# A helical minibinder against the UPF0235 protein FJW79_00780

The starting design was a 75-residue minibinder that set two helices against the UPF0235 protein FJW79_00780 from Actinomycetota.

Target sequence: MAGMALPPEVVAPHPDGVVVTVWVVPGASRDEVVGRHGGALRVRVTAPADGGRANRAAAALVARALGGEGGTVISGRASRRKRVVVAGVSAAAAAMRLQSVIGDG

Starting design: SLSPREQLEFFEKLYKIVFRRLRRVFRRAQRAKREEEEEEAKELTAEADILYSIARYIYKMMKIAKELLREEEAQ

Modelled complex:
Amino acid sequence: MAGMALPPEVVAPHPDGVVVTVWVVPGASRDEVVGRHGGALRVRVTAPADGGRANRAAAALVARALGGEGGTVISGRASRRKRVVVAGVSAAAAAMRLQSVIGDG
Amino acid sequence: SLSPREQLEFFEKLYKIVFRRLRRVFRRAQRAKREEEEEEAKELTAEADILYSIARYIYKMMKIAKELLREEEAQ
């Protein structure tokens, strides 16, 4: 009923679009949005955790999931817990799309 | 005055109401976009953003109520 699968703290408004808090698992078998990891969106990427490849893959995956124009990691580049800014989508739209992607919550 | 438990129950109920309306408004906005109803789509998108802001505020209140309840139980 209510969309409680993701806390609204996962997706927040940002001047350049939205900011999404993510937990990134690098070196996975496929790119996918998995669900919730505490106060973050859990994502898996095939890219290894070196040279910023996992960061770029995670940002691209999140941007695609939200229907945004592009994604940029703005914090946590050396950490699994990252913040990604996604352009071209409102906070409400991003939140609703993520609810749909990870299932009814 | 409401106890921390009563506050939490109140905000949880209010959150569900606001989020239900948000979901409905968002679906209408998407429909308006598909039908190329630009002004309607803009108005509904703006309403959805307001509802999401309200939902985020209510969630913050729920967190505060949970903290108060935890402190009460620790006494």

All structures and outcomes here were predicted by computation, not measured.

On the binder's first helix, Tyr15 lay against target Met4 and Pro8, while Phe19, Leu22 and Phe26 gathered around target Met96. On the second, Asp49 hydrogen-bonded to target Ser90 and Ala92, and Tyr52 sat between target Pro8 and the helix bearing Ala91, Ala92 and Ala95. Binder Arg56, Tyr59 and Lys63 followed the target stretch from Pro7 to Pro13.

Each mutant was made from and compared with the reference, the best design so far.

## 1. p.Arg23Tyr

Binder Arg23, on the first helix, only grazed target Met96. For the p.Arg23Tyr mutant, predicted binding persisted essentially unchanged, and the reference stayed. Tyrosine made the same marginal contact, apparently gaining little from its ring.

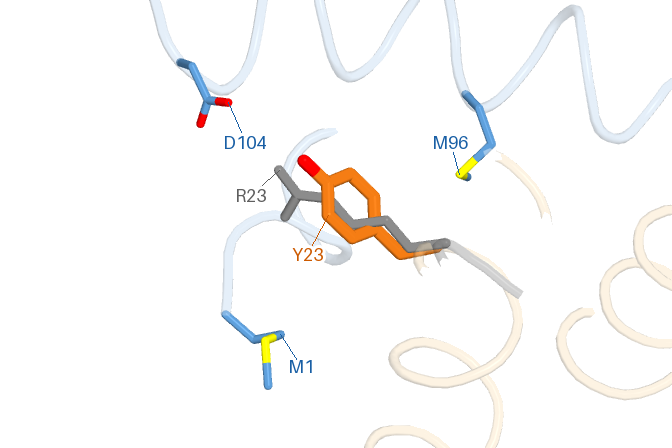
p.Arg23Tyr, with the old side chain gray, the new one orange, and target Met1, Met96 and Asp104 blue. Each close-up shows one of several predicted models, with close polar atoms joined by dashes; only those that persist from model to model count as bonds in the text.

## 2. p.Met62Gln

Binder Met62, on the second helix, brushed target Met4. In silico, p.Met62Gln left affinity about the same and was not kept. The polar glutamine had no lasting target contact, suggesting that the original touch mattered little.

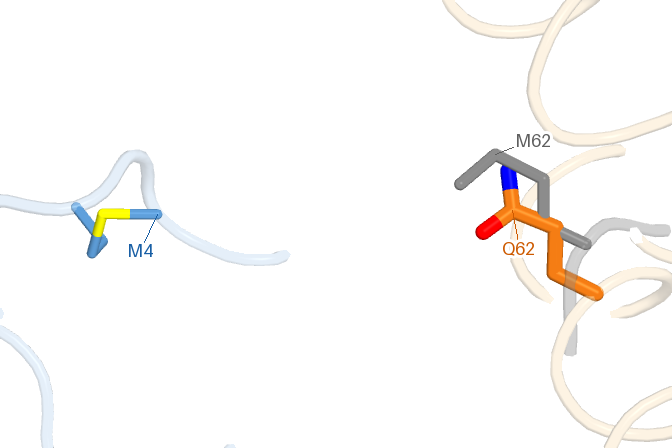
p.Met62Gln beside target Met4.

## 3. p.Pro4Leu

Binder Pro4, early in the first helix, made no consistent target contact. With p.Pro4Leu, modelled binding held, and proline stayed. Leucine did not engage the target either, which probably explained the indifference.

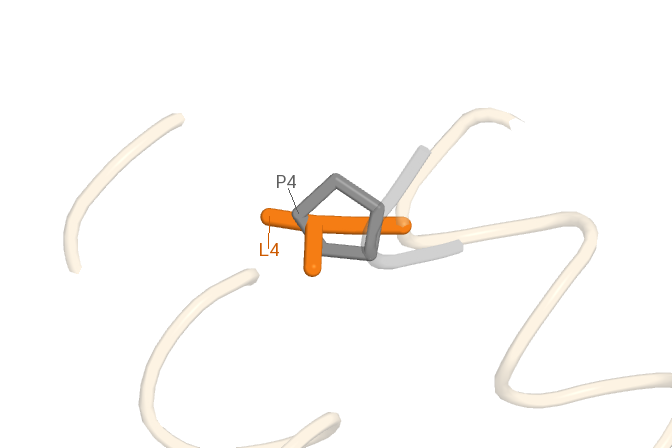
p.Pro4Leu, with no target residue near enough to draw.

## 4. p.Ala55Leu

Binder Ala55, on the second helix, had no stable contact with the target. For p.Ala55Leu, the predicted binding verdict was favorable, and this mutant became the reference. Leucine reached target Met4, as binder Phe19 now did too, and binder Arg23 settled against target Met96. The longer hydrophobic side chain probably filled space that alanine had left open.

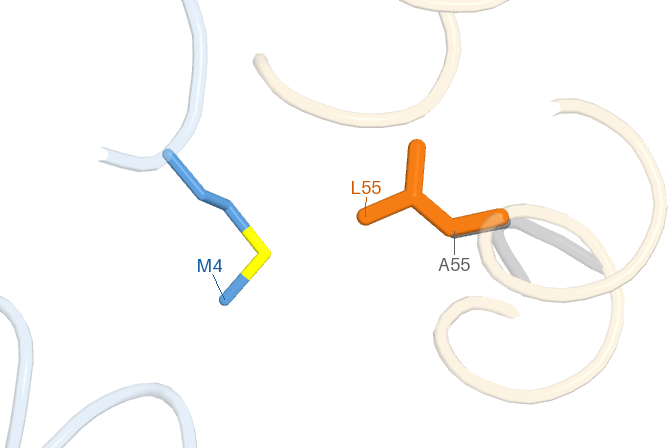
p.Ala55Leu beside target Met4.

## 5. p.Leu22Glu

Binder Leu22, on the first helix, rested against target Met96. For the p.Leu22Glu mutant, predicted binding deteriorated sharply, and the change was dropped. No reliable bound arrangement emerged. A carboxylate pressed against methionine would probably shed water without gaining a polar partner.

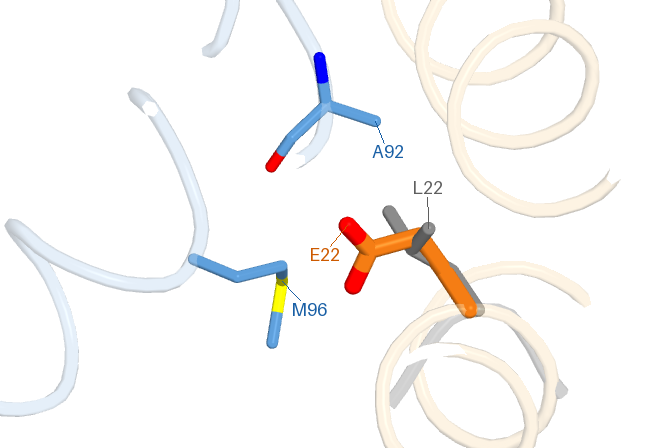
p.Leu22Glu laid onto the reference pose, with target Ala92 and Met96.

## 6. p.Tyr52Leu

Binder Tyr52, on the second helix, hydrogen-bonded to the backbone of target Pro8 and Val11 and nestled against both, along with Ala91, Ala92 and Ala95. In silico, p.Tyr52Leu lowered affinity greatly, so tyrosine stayed. The mutant could not be placed with confidence. Leucine was hydrophobic but lacked the ring and hydroxyl that seemed to tie these two target segments to the binder.

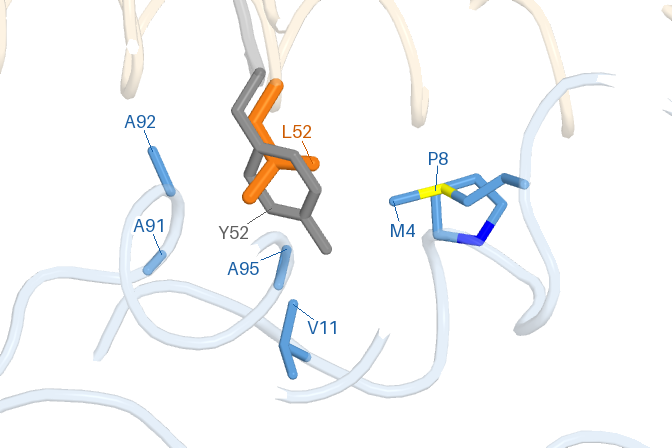
p.Tyr52Leu among target Met4, Pro8, Val11, Ala91, Ala92 and Ala95.

## 7. p.Tyr52Val

Valine replaced the same binder tyrosine, with its backbone bonds and nonpolar contacts. With p.Tyr52Val, modelled binding worsened severely, and the reference stood. The binding geometry was uncertain. Valine was probably too short to span the site, and its branching generally suits helices poorly.

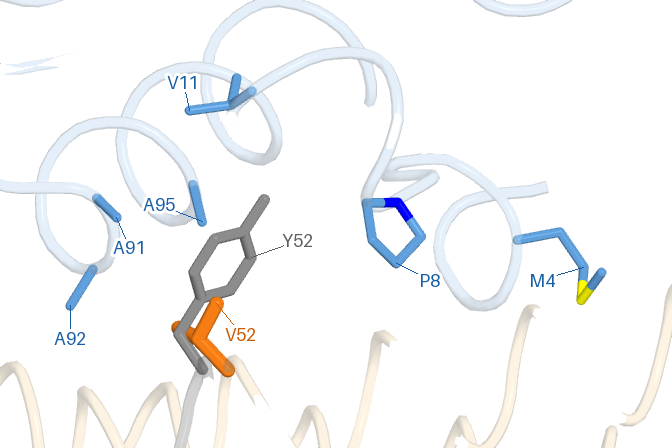
p.Tyr52Val among target Met4, Pro8, Val11, Ala91, Ala92 and Ala95.

## 8. p.Tyr52Met

Flexible methionine took binder Tyr52's place between target Pro8 and the alanine-rich helix. For p.Tyr52Met, the computed binding verdict was strongly unfavorable, and it was discarded. Methionine still touched target Pro8, Ala91, Ala92 and Ala95, but lost Val11 and the backbone hydrogen bonds. Binder Asp49 also lost its bond to target Ala92. Nonpolar contact alone appeared insufficient here.

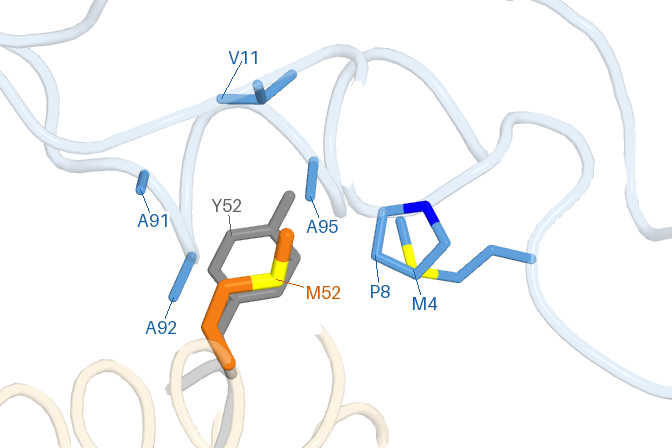
p.Tyr52Met among target Met4, Pro8, Val11, Ala91, Ala92 and Ala95.

## 9. p.Phe19Val

Binder Phe19, on the first helix, touched target Gly3, Met4 and Met96. For the p.Phe19Val mutant, predicted binding stayed about level, and the change was not adopted. Valine kept Gly3 and Met4 but lost Met96. A new hydrogen bond from binder Arg23 to the target Gly3 backbone may have compensated.

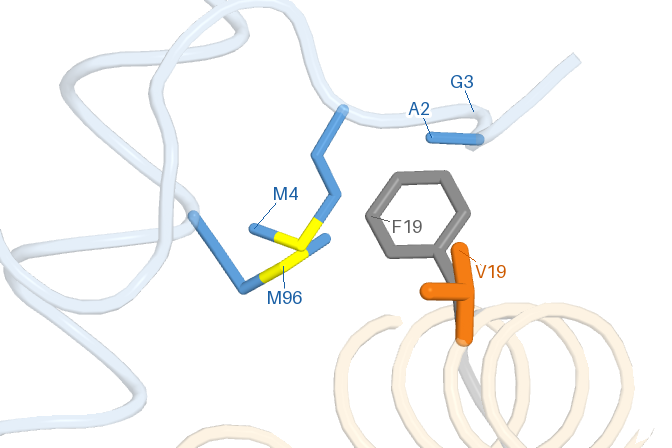
p.Phe19Val with target Ala2, Gly3, Met4 and Met96.

## 10. p.Lys63Arg

Binder Lys63, on the second helix, formed a salt bridge with target Glu9. In silico, p.Lys63Arg did not appreciably alter affinity, so lysine remained. Arginine preserved the bridge, suggesting that either positive side chain could serve.

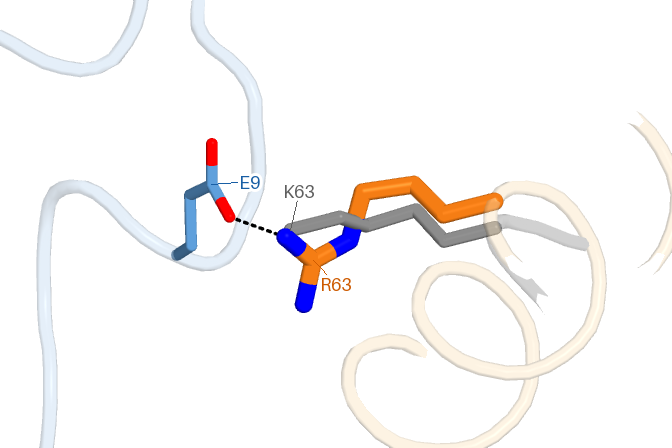
p.Lys63Arg beside target Glu9.

## 11. p.Phe26Leu

Binder Phe26, on the first helix, leaned on target Ala93 and Met96. With p.Phe26Leu, modelled binding held, and the reference was retained. The binder shifted, bringing leucine against target Ala5, Ala92 and Met96. Binder Tyr15 gained a hydrogen bond to target Glu9, binder Phe19 traded target Gly3 and Met4 for Ala5 and Pro7, and binder Leu22 left target Met96. Gains and losses apparently balanced.

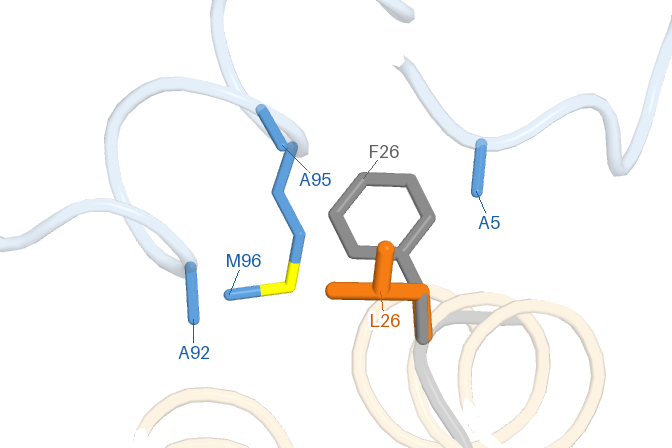
p.Phe26Leu, with the old binder laid onto the new pose, and target Ala5, Ala92, Ala95 and Met96.

## 12. p.Phe19Tyr

This change added a hydroxyl to binder Phe19, whose ring contacted target Gly3, Met4 and Met96. For p.Phe19Tyr, the predicted binding verdict was favorable, and it joined p.Ala55Leu in the reference. Tyrosine lay against Gly3 and Met4, without the Met96 contact or any new hydrogen bond. The contacts did not explain the gain.

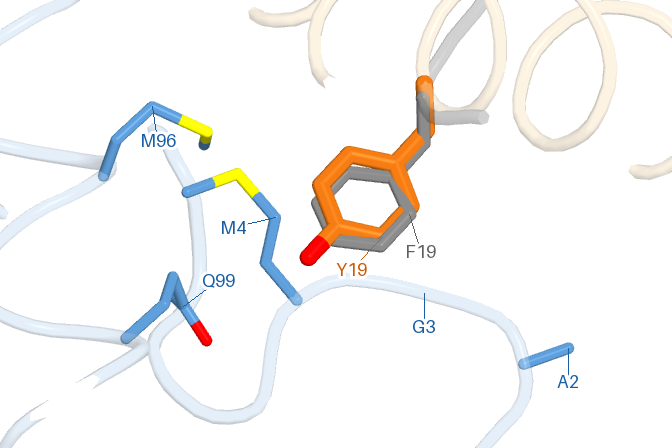
p.Phe19Tyr with target Ala2, Gly3, Met4, Met96 and Gln99.

## 13. p.Phe26Arg

Binder Phe26 still covered target Ala93 and Met96. For the p.Phe26Arg mutant, predicted binding deteriorated greatly, and phenylalanine stayed. No dependable complex was obtained. Since leucine had been tolerated, the likely problem was charge on a nonpolar patch more than loss of the ring.

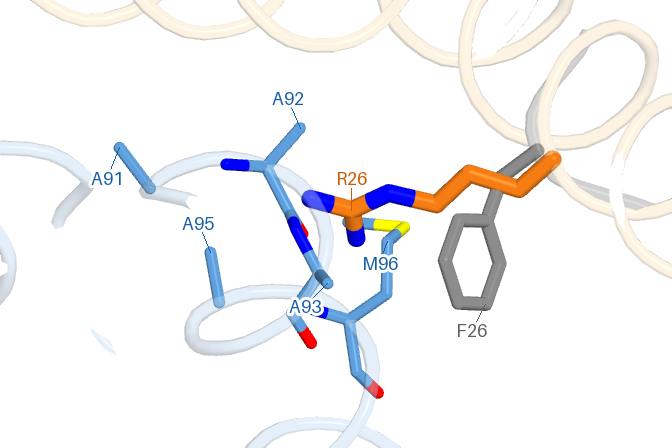
p.Phe26Arg laid onto the reference pose, with target Ala91, Ala92, Ala93, Ala95 and Met96.

## 14. p.Lys60Ala

Binder Lys60, on the second helix, had no persistent target partner. In silico, p.Lys60Ala left affinity much as before and was not carried forward. Alanine found no partner either, consistent with a position outside the interface.

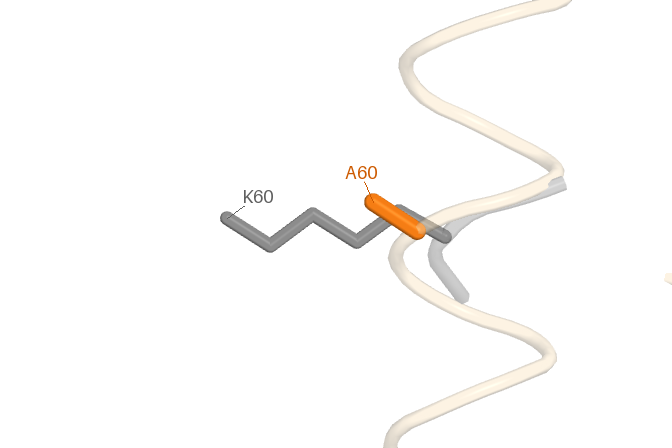
p.Lys60Ala, with no target residue near enough to draw.

## 15. p.Tyr59Lys

Binder Tyr59, on the second helix, lay across target Pro7, Pro8 and Glu9. With p.Tyr59Lys, modelled binding worsened drastically, and the mutant was set aside. Its placement on the target was unresolved. Aromatic rings stack well on prolines, and any attraction between lysine and Glu9 probably could not replace that fit.

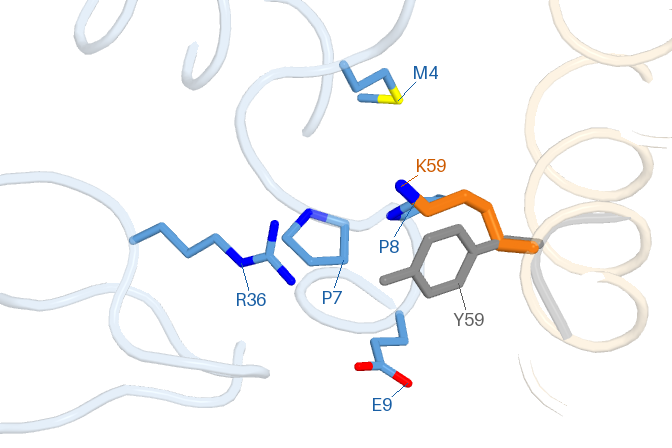
p.Tyr59Lys laid onto the reference pose, with target Met4, Pro7, Pro8, Glu9 and Arg36.

## 16. p.Asp49Tyr

Binder Asp49, on the second helix, hydrogen-bonded to target Ser90 and the Ala92 backbone. For p.Asp49Tyr, the computed binding verdict was strongly unfavorable, so aspartate remained. Tyrosine merely skimmed Ala92, and binder Arg56 lost a hydrogen bond to the target Val11 backbone. The small carboxylate probably capped the start of the target helix, a role poorly suited to a bulky ring.

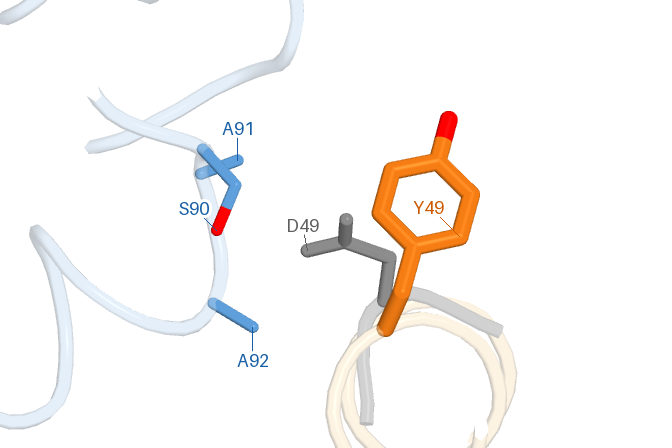
p.Asp49Tyr with target Ser90, Ala91 and Ala92.

## 17. p.Tyr52Ile

Binder Tyr52 now touched target Met4 as well as Pro8, Val11 and the helix alanines, and retained its backbone bonds. For the p.Tyr52Ile mutant, predicted binding deteriorated steeply, and the reference stood. No trustworthy binding mode appeared. Like the other replacements here, isoleucine presumably lacked the necessary reach and hydrogen bonding.

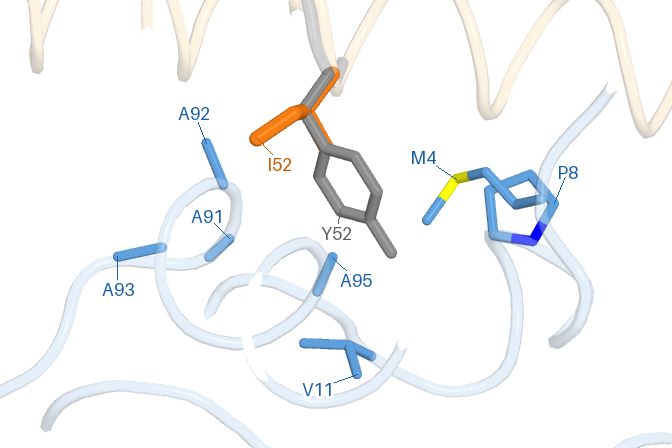
p.Tyr52Ile laid onto the reference pose, with target Met4, Pro8, Val11, Ala91, Ala92, Ala93 and Ala95.

## 18. p.Tyr15Phe

In the reference, binder Tyr15 on the first helix rested only on target Pro8. In silico, p.Tyr15Phe raised affinity, and this mutant became the reference. Phenylalanine contacted target Ala2 and Met4 as well as Pro8. Removing the hydroxyl may have let the ring settle more fully against these nonpolar residues.

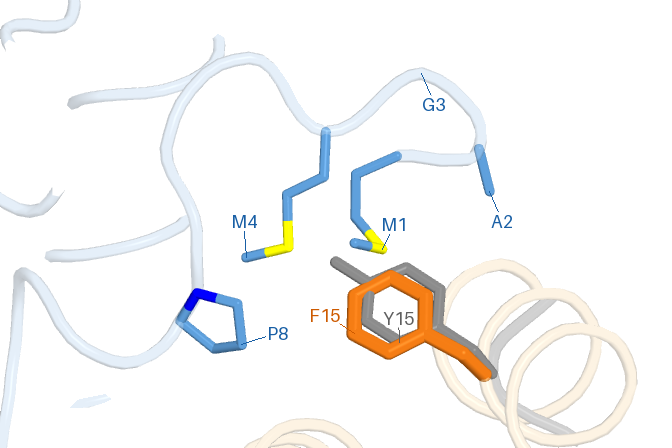
p.Tyr15Phe with target Met1, Ala2, Gly3, Met4 and Pro8.

## The final design and what the target wants

The best design was p.Tyr15Phe/p.Phe19Tyr/p.Ala55Leu. It was predicted to bind far better than the start, with a confidently modelled interface.

Final sequence: SLSPREQLEFFEKLFKIVYRRLRRVFRRAQRAKREEEEEEAKELTAEADILYSILRYIYKMMKIAKELLREEEAQ

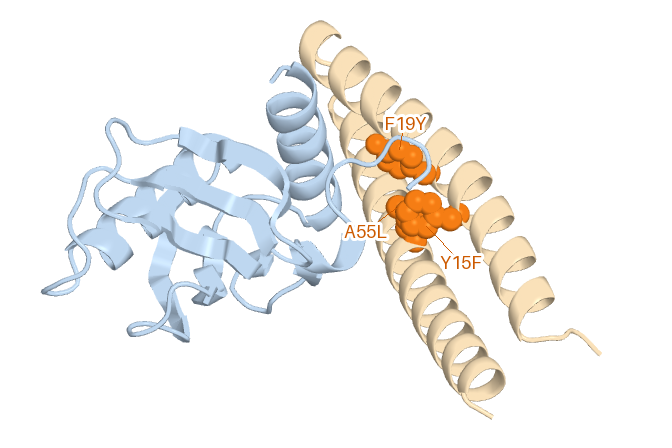
The final complex, with the target pale blue, the binder pale orange, and the side chains of p.Tyr15Phe/p.Phe19Tyr/p.Ala55Leu as orange spheres.

On the binder's second helix, the predictions favored Tyr52 for its combined packing and backbone hydrogen bonds, Asp49 beside target Ser90 and Ala92, and aromatic Tyr59 over target Pro7 and Pro8. Either lysine or arginine at binder position 63 paired with target Glu9. Binder Arg56 bonded to the backbone of target Pro8 and Val11, but was never varied.

Around target Met4, the predictions favored fuller hydrophobic coverage from binder Phe15 and Leu55. Tyrosine did best at binder position 19, for unclear reasons, and touched target Gly3, Met4 and Met96 in the final complex. Against target Met96, binder positions 22 and 26 fared best with nonpolar side chains.

The models argued against glutamate at binder position 22, arginine at 26, tyrosine at 49, lysine at 59, and every nonaromatic replacement tried at 52. Changes at positions 4, 23, 60 and 62 made little difference. Overall, the predictions favored keeping the second helix's hydrogen bonds while fitting nonpolar surface closely around target Met4 and Met96.